The target is a phage tail protein from Citrobacter.

Target sequence: MKDFKYFTSYLPDGDRLLELMQHFYPEQEFQNEIDSRVFGGIQFLQSAAGEDWYLSLIQFEAETVKIQYNESGIVTAMTNDASGLWPFGCSVVELPVSAVPENARADGKWQYHEGVISPVAA

Starting minibinder sequence: SRRRRVRAFRDAAGRTPSNSRELKRAYRRGEHEFTFIDKRGRRSWVSYSPETLEQTLAVVEAFERLLQ

Here is the predicted structure of the unmutated complex.
């Protein structure tokens, strides 16, 4: 079960951009220098551990629930499809469906802590 | 799989983001929870806080401008 913590904006360096391009566009040849105009305006996120969001979101299992939560542990988004998330300032964890209460939603009344989704106290 | 990873990045990098129409529809309707069918026919569901929906929509719209 993946848990990617505390995404923030960043600008990939040339080595990271090459990795992203080769991973996602393997049939394209790239010059020695990455053309920033191709990526101009594209936004990037990395976790506190330096994990790129585009490379992280594809590592989740298809059958899990993806929980986005903020610094206080408050659930800010929930989905089965992480490609719809932009977790700026947040973390994303995956949990089995059985671990997520059926009435849990991203309404400010639910929190995540150490594998558990529970109501926010008071 | 590697094929799923490549496709997901292409979608997330804004080549053909499947979520933008659903996000815009939800925002116009004041909806924070909805379902949609992705390009492969699979059912996706989402619940957003209002602030997360606004932030996500702003980023998706920025990506769409790059694709034009």
């Amino acid at each position: 079960m993946k848990d990617f913590k505390y995404f923030t904006s960043y600008l990939p360096d040339g080595d990271r951009l090459l990795e992203l391009m080769q991973h996602f566009y393997p049939e394209q040849e790239f010059q020695n220098e990455i053309d920033s105009r191709v990526f101009g305006g594209i936004q990037f996120l990395q976790s506190a551990a330096g994990e790129d969001w585009y490379l992280s979101l594809i590592q989740f299992e298809a059958e899990t629930v993806k929980i986005q939560y903020n610094e206080s542990g408050i659930v800010t988004a929930m989905t089965n499809d992480a490609s719809g998330l932009w977790p700026f300032g947040c973390s994303v964890v995956e949990l089995p469906v059985s671990a997520v209460p059926e009435n849990a939603r991203a309404d400010g009344k639910w929190q995540y802590h150490e594998g558990v989704i529970s109501p926010v106290a008071a | 799989s590697r094929r799923r990873r490549v496709r997901a990045f292409r979608d997330a990098a804004g080549r053909t983001p499947s979520n933008s129409r659903e996000l815009k529809r939800a925002y116009r309707r004041g909806e924070h929870e909805f379902t949609f069918i992705d390009k492969r026919g699979r059912r996706s569901w989402v619940s957003y806080s209002p602030e997360t929906l606004e932030q996500t929509l702003a980023v998706v719209e920025a990506f769409e401008r790059l694709l034009q």

All structures and binding outcomes described here were predicted by computation, and none was measured in an experiment.

## Trial 1: F9I and Y48F

The binder's F9, in helix 1, rested against the target's F24, Y25 and Y54, while its Y48, in strand 2, hydrogen-bonded to the backbone of target G84. With F9I and Y48F together, predicted binding was weaker, and the starting design stayed.

I9 lay against target M21, F39 and I42 instead, and F48 met target A77 but had no hydroxyl for the hydrogen bond. Either the lost aromatic contacts or the lost bond could explain the decline.

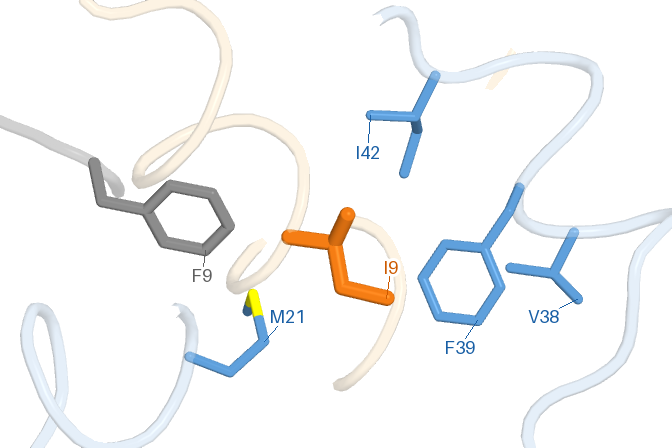
F9I near target M21, V38, F39 and I42, with the old binder overlaid on the new pose, the old side chain gray, the new one orange and target residues blue. Throughout, dashed lines are the polar contacts of just the one model drawn; the text counts only contacts that most of the models share.

## Trial 2: S44T

S44T added a methyl group to a strand 2 serine that touched and hydrogen-bonded to target D81. Predicted affinity was essentially unchanged, so serine remained.

T44 still touched D81 but made no hydrogen bond to it, suggesting that this bond contributed little or was offset by contacts gained elsewhere.

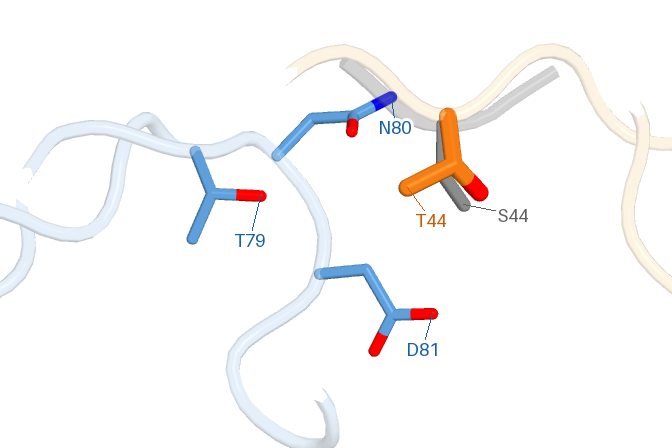
S44T beside target T79, N80 and D81.

## Trial 3: R5L

R5L replaced a helix 1 arginine that had no lasting contact with the target. The variant was predicted to bind far better and became the best design so far.

L5 nestled among target M21, V38, F39 and I42. These nonpolar side chains offer little to a charged arginine, whereas leucine can shield them from water and also suits a helix. Burying this patch probably explains the gain.

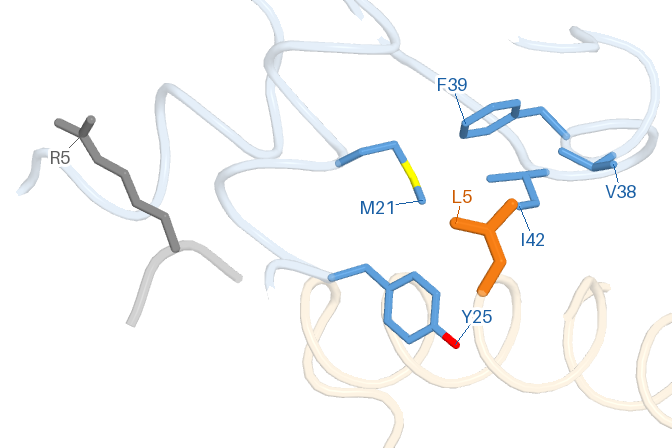
R5L with target M21, Y25, V38, F39 and I42, the old binder superimposed on the new pose.

## Trial 4: L66R

In helix 3, the binder's L66 leaned on target G41 and I42. L66R was predicted to destabilize the complex and was dropped.

R66 reached G41 but not I42, and the binder's R2 lost its hydrogen bond to the backbone of target G40. Leucine is likely the better partner for I42, since burying a charge beside a nonpolar side chain is costly.

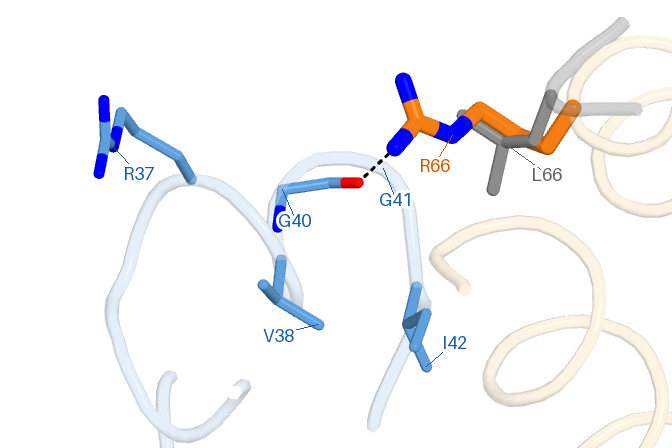
L66R near target R37, V38, G40, G41 and I42.

## Trial 5: R15F and F36Y

R15F changed a loop residue that only grazed the target from S83 to W86, and F36Y changed a strand 1 residue in faint contact with target D81 and G84. Predicted affinity increased, and both mutations joined R5L in the best design so far.

F15 settled against target G84 and W86, and the Y36 hydroxyl bonded to the backbone of target S83. The binder's A13 also gained contact with W86 and a backbone hydrogen bond with G84. Aromatic packing and hydrogen bonding may both have helped, but neither mutation was tested alone.

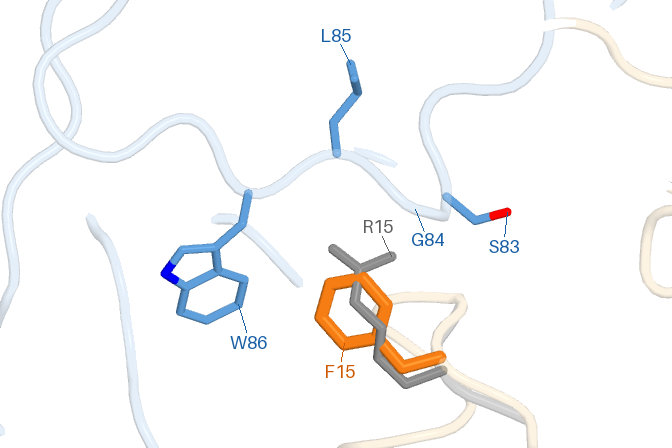
R15F alongside target S83, G84, L85 and W86.

## Trial 6: G14Y and W45L

The binder's loop residue G14 brushed target S83 and G84. Its W45, in strand 2, covered target V65, M78, T79 and N80, with backbone hydrogen bonds to the last two. Combining G14Y and W45L made predicted binding far weaker, and neither was kept.

Y14 touched S83, but L45 hardly reached the target, and the hydrogen bonds from binder positions 13, 36 and 45 disappeared. Replacing a flexible glycine may have distorted the loop, or leucine may have unsettled the strand. This trial could not separate the two.

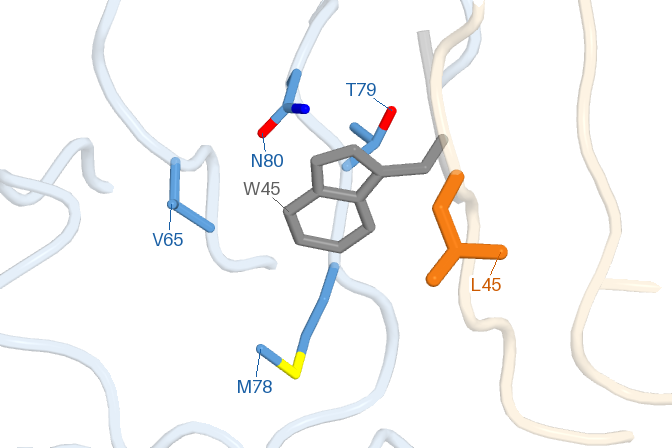
W45L facing target V65, M78, T79 and N80.

## Trial 7: R2K and D38Y

R2K altered a helix 1 arginine that hydrogen-bonded to the backbone of target V38 and G40. D38Y removed a strand 1 negative charge close to the similarly charged target D81. Predicted affinity held steady, and the pair was not adopted.

K2 kept the G40 bond and rested on V38. Y38 hydrogen-bonded to target D81 and S83, while the binder's Y36 lost its own S83 bond. Any relief of charge repulsion may have been offset by the lost bonds.

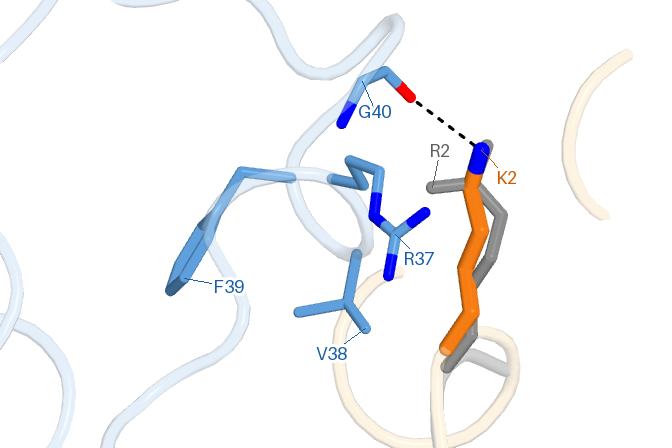
R2K next to target R37, V38, F39 and G40.

## Trial 8: A62R

The binder's A62, in helix 3, was scarcely in contact with target Q43. A62R was predicted to bind about equally well, so alanine stayed.

R62 stretched along target G41 and Q43 and hydrogen-bonded to the G41 backbone. The cost of immobilizing a long, well-hydrated side chain may have cancelled the value of these contacts.

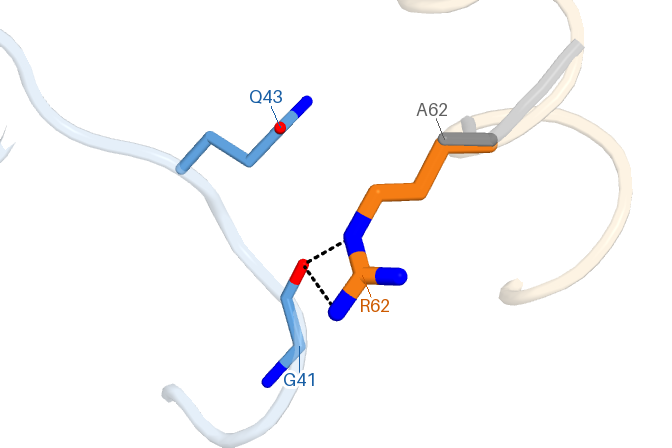
A62R with target G41 and Q43.

## Trial 9: A13T and V59A

A13T in helix 1 and V59A in helix 3 changed two residues that touched target W86, and A13 also shared a backbone hydrogen bond with target G84. Predicted affinity decreased, and both mutations were discarded.

T13 contacted target Y54 in place of G84 and W86, while A59 still reached W86. Threonine's branched, polar side chain may fit this helix poorly, and alanine buries less surface than valine, but the loss cannot be assigned to either alone.

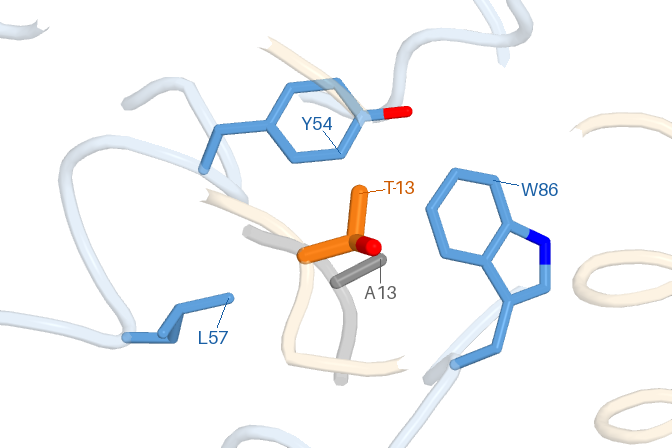
A13T near target Y54, L57 and W86.

## Trial 10: L5F

L5F enlarged the helix 1 leucine that sat against target M21, V38 and F39. Predicted binding was about as strong as before, and leucine was retained.

F5 kept those partners and added target Y25. The patch appears to accept either hydrophobic side chain, with no clear reward for extra bulk.

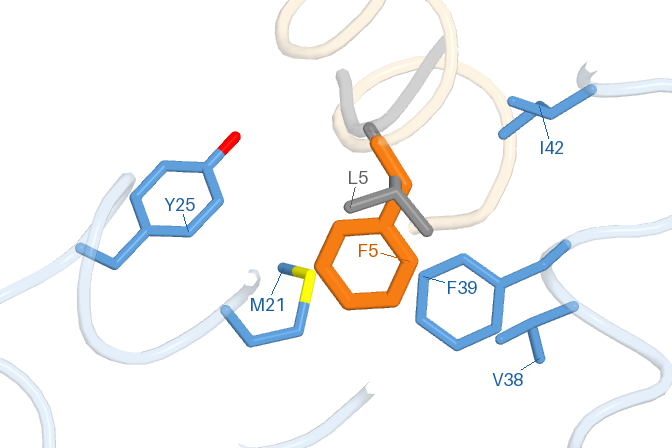
L5F among target M21, Y25, V38, F39 and I42.

## Trial 11: L5F and R42L

L5F, again replacing the leucine against target M21, V38 and F39, was paired with R42L at a strand 2 position that skimmed target A62. The pair was predicted to leave the complex about as stable and was set aside.

F5 touched target M21, Y25 and V38, while L42 found no consistent partner. A hydrophobic residue presumably adds little without a surface to bury.

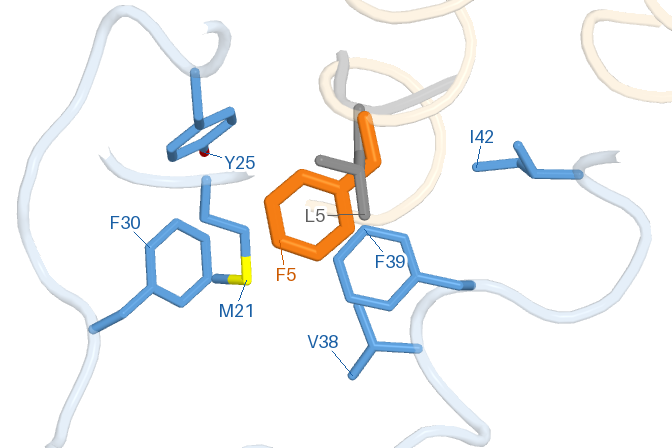
L5F with target M21, Y25, F30, V38, F39 and I42.

## Trial 12: N19F

The binder's N19, in helix 2, made no persistent target contact. With N19F, predicted binding was stronger, and the mutation was carried forward in the best design so far.

F19 lay against target G84, where the absence of a side chain may let a flat ring approach the backbone. Helix 1 contacts also shifted: binder A8 and A12 gained target Y25 and Y54, respectively, while binder F9 lost target F24 and binder A13 lost its hold on G84 and W86. Part of the benefit could therefore be indirect.

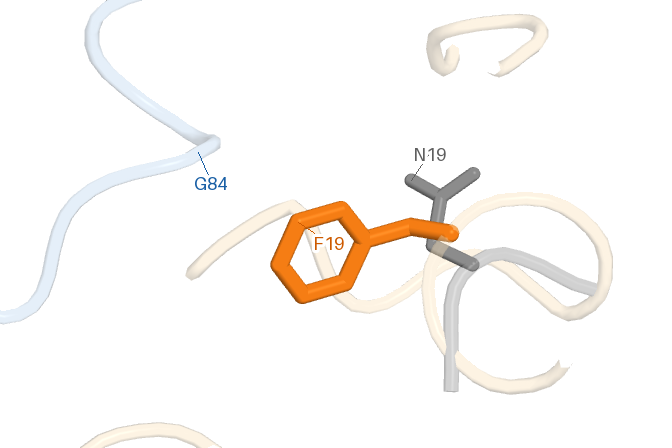
N19F beside target G84.

## Trial 13: R43W

R43W put a large ring at a strand 2 position that by now made only glancing contact with target N80. Predicted affinity showed no real change, and arginine stayed.

W43 was just as marginal a partner for N80, so this side chain probably lies outside the useful binding surface.

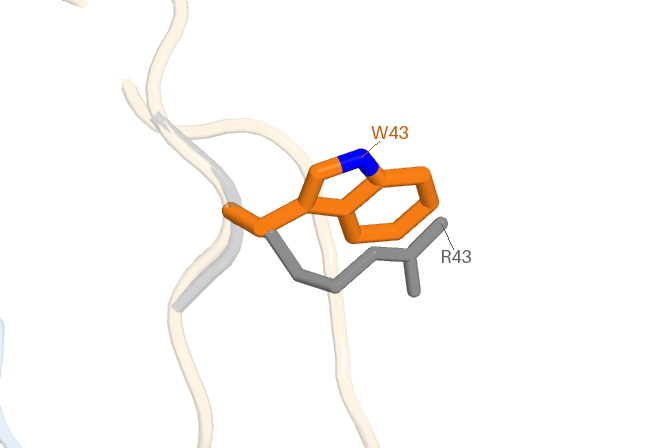
R43W, with no target residue close enough to be drawn.

## Trial 14: F9M

In the best design so far, F9 of helix 1 was surrounded by target L20, F39, I42, F44 and Y54. F9M was predicted to bind neither better nor worse and was not taken up.

M9 retained only I42 and Y54. A flexible nonpolar chain apparently filled enough of this site, suggesting that an aromatic ring was not essential.

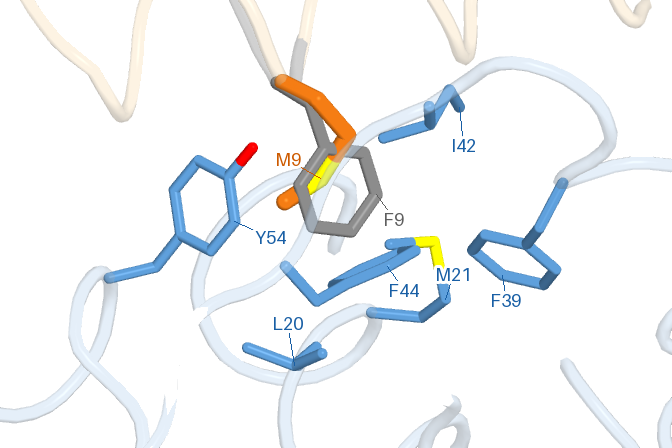
F9M amid target L20, M21, F39, I42, F44 and Y54.

## Trial 15: A13I and V59N

The binder's A13 now only brushed target Y54, L57 and S83, while its V59 contacted target Q43 and W86. A13I with V59N left predicted binding much the same, and neither was retained.

I13 reached target F24 and Y54 and made a backbone hydrogen bond to S83. N59 kept W86 but lost Q43. Better nonpolar burial at one position might have balanced a loss at the other, or both mutations might have been neutral.

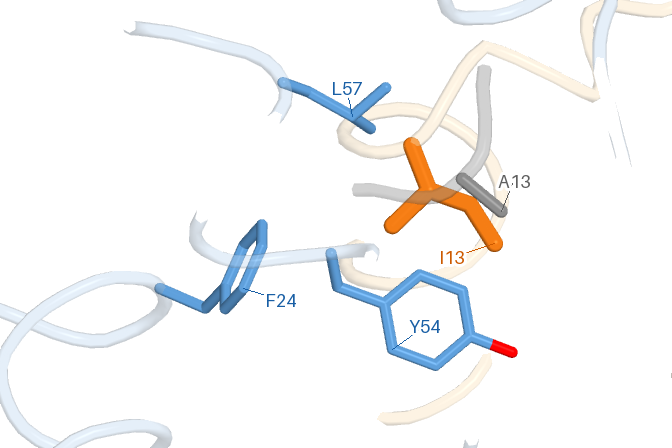
A13I near target F24, Y54 and L57.

## Trial 16: V6A

V6A shortened a helix 1 side chain that touched target I42. The predicted affinity was comparable, so valine remained.

A6 still met I42, which suggests that a small side chain suffices here. The binder's R2 lost its hydrogen bonds to target V38 and G40 at no evident cost.

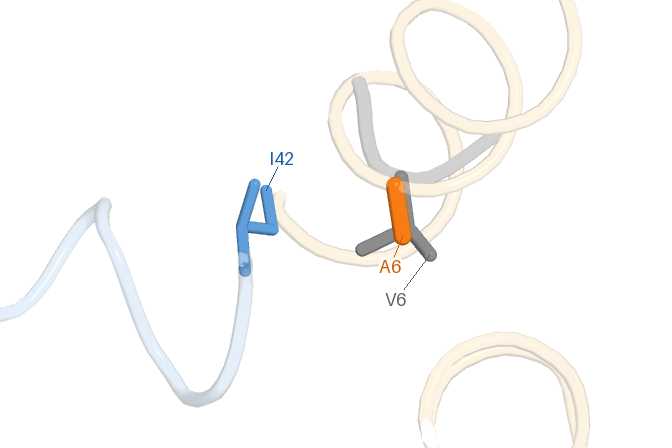
V6A next to target I42.

## Trial 17: W45V

W45V replaced the strand 2 tryptophan that spanned target V65, M78, T79 and N80. This variant was predicted to bind about as well as the best design so far, which stayed in place.

V45 gave up the side-chain packing but preserved the backbone hydrogen bonds to T79 and N80. Valine favors strands, so backbone geometry may matter more here than ring size. The large loss in trial 6 thus more plausibly came from G14Y, from leucine in particular, or from their combination.

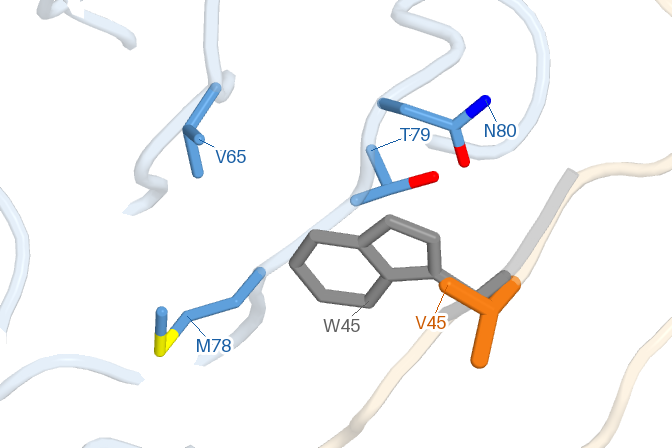
W45V opposite target V65, M78, T79 and N80.

## Trial 18: S47L

In strand 2, the binder's S47 paired backbone to backbone with target M78 and hydrogen-bonded to the backbone of target A106. S47L had no appreciable effect on predicted binding and was not kept.

L47 preserved the M78 pairing and pressed against target M78, R105 and A106. Its A106 bond vanished, as did some bonds from binder S49, so added packing may simply have replaced lost polar contacts.

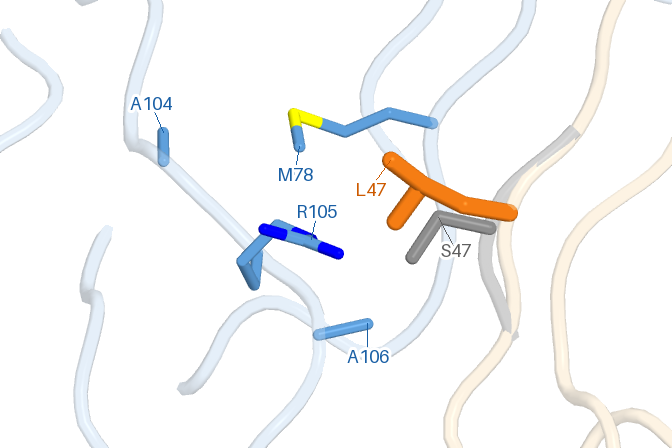
S47L with target M78, A104, R105 and A106.

## The final design and what the target wants

The best design overall came from trial 12 and carried R5L, R15F, F36Y and N19F. It was predicted to bind far better than the start, with a confidently modelled interface.

Final sequence: SRRRLVRAFRDAAGFTPSFSRELKRAYRRGEHEFTYIDKRGRRSWVSYSPETLEQTLAVVEAFERLLQ

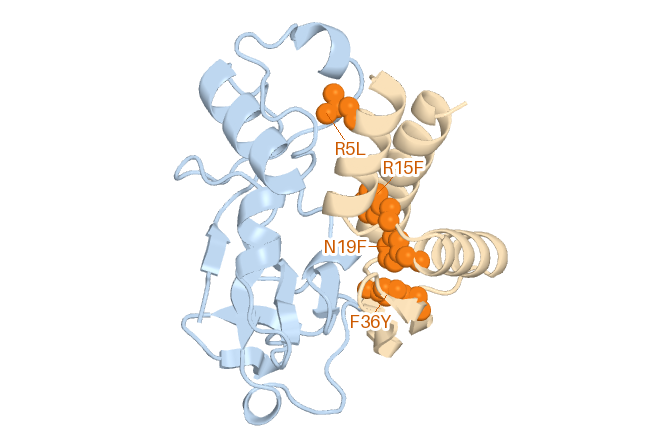
The final complex, with the target pale blue, the binder pale orange and side chains that differ from the start as orange spheres.

Above all, the predictions favor a hydrophobic face on binder helix 1. Position 5 wants leucine or phenylalanine against target M21, V38 and F39, and position 9 accepts phenylalanine or methionine against target I42 and Y54. In helix 3, leucine is preferred over arginine at position 66, beside target G41 and I42.

Around target D81 to W86, the predictions favor aromatic binder residues: F19, and F15 together with Y36, although F15 was not among the final model's steady contacts. Binder strand 2 should keep its backbone hydrogen bonds from positions 45, 47 and 49 to the target stretch from T76 to N80. Tryptophan or valine serves at 45, and serine or leucine at 47.

The predictions argue against arginine at binder positions 5 and 66, and against the pairs F9I with Y48F, A13T with V59A, and especially G14Y with W45L. They offer no clear reward for hydrophobic side chains at the peripheral binder positions 42 and 43.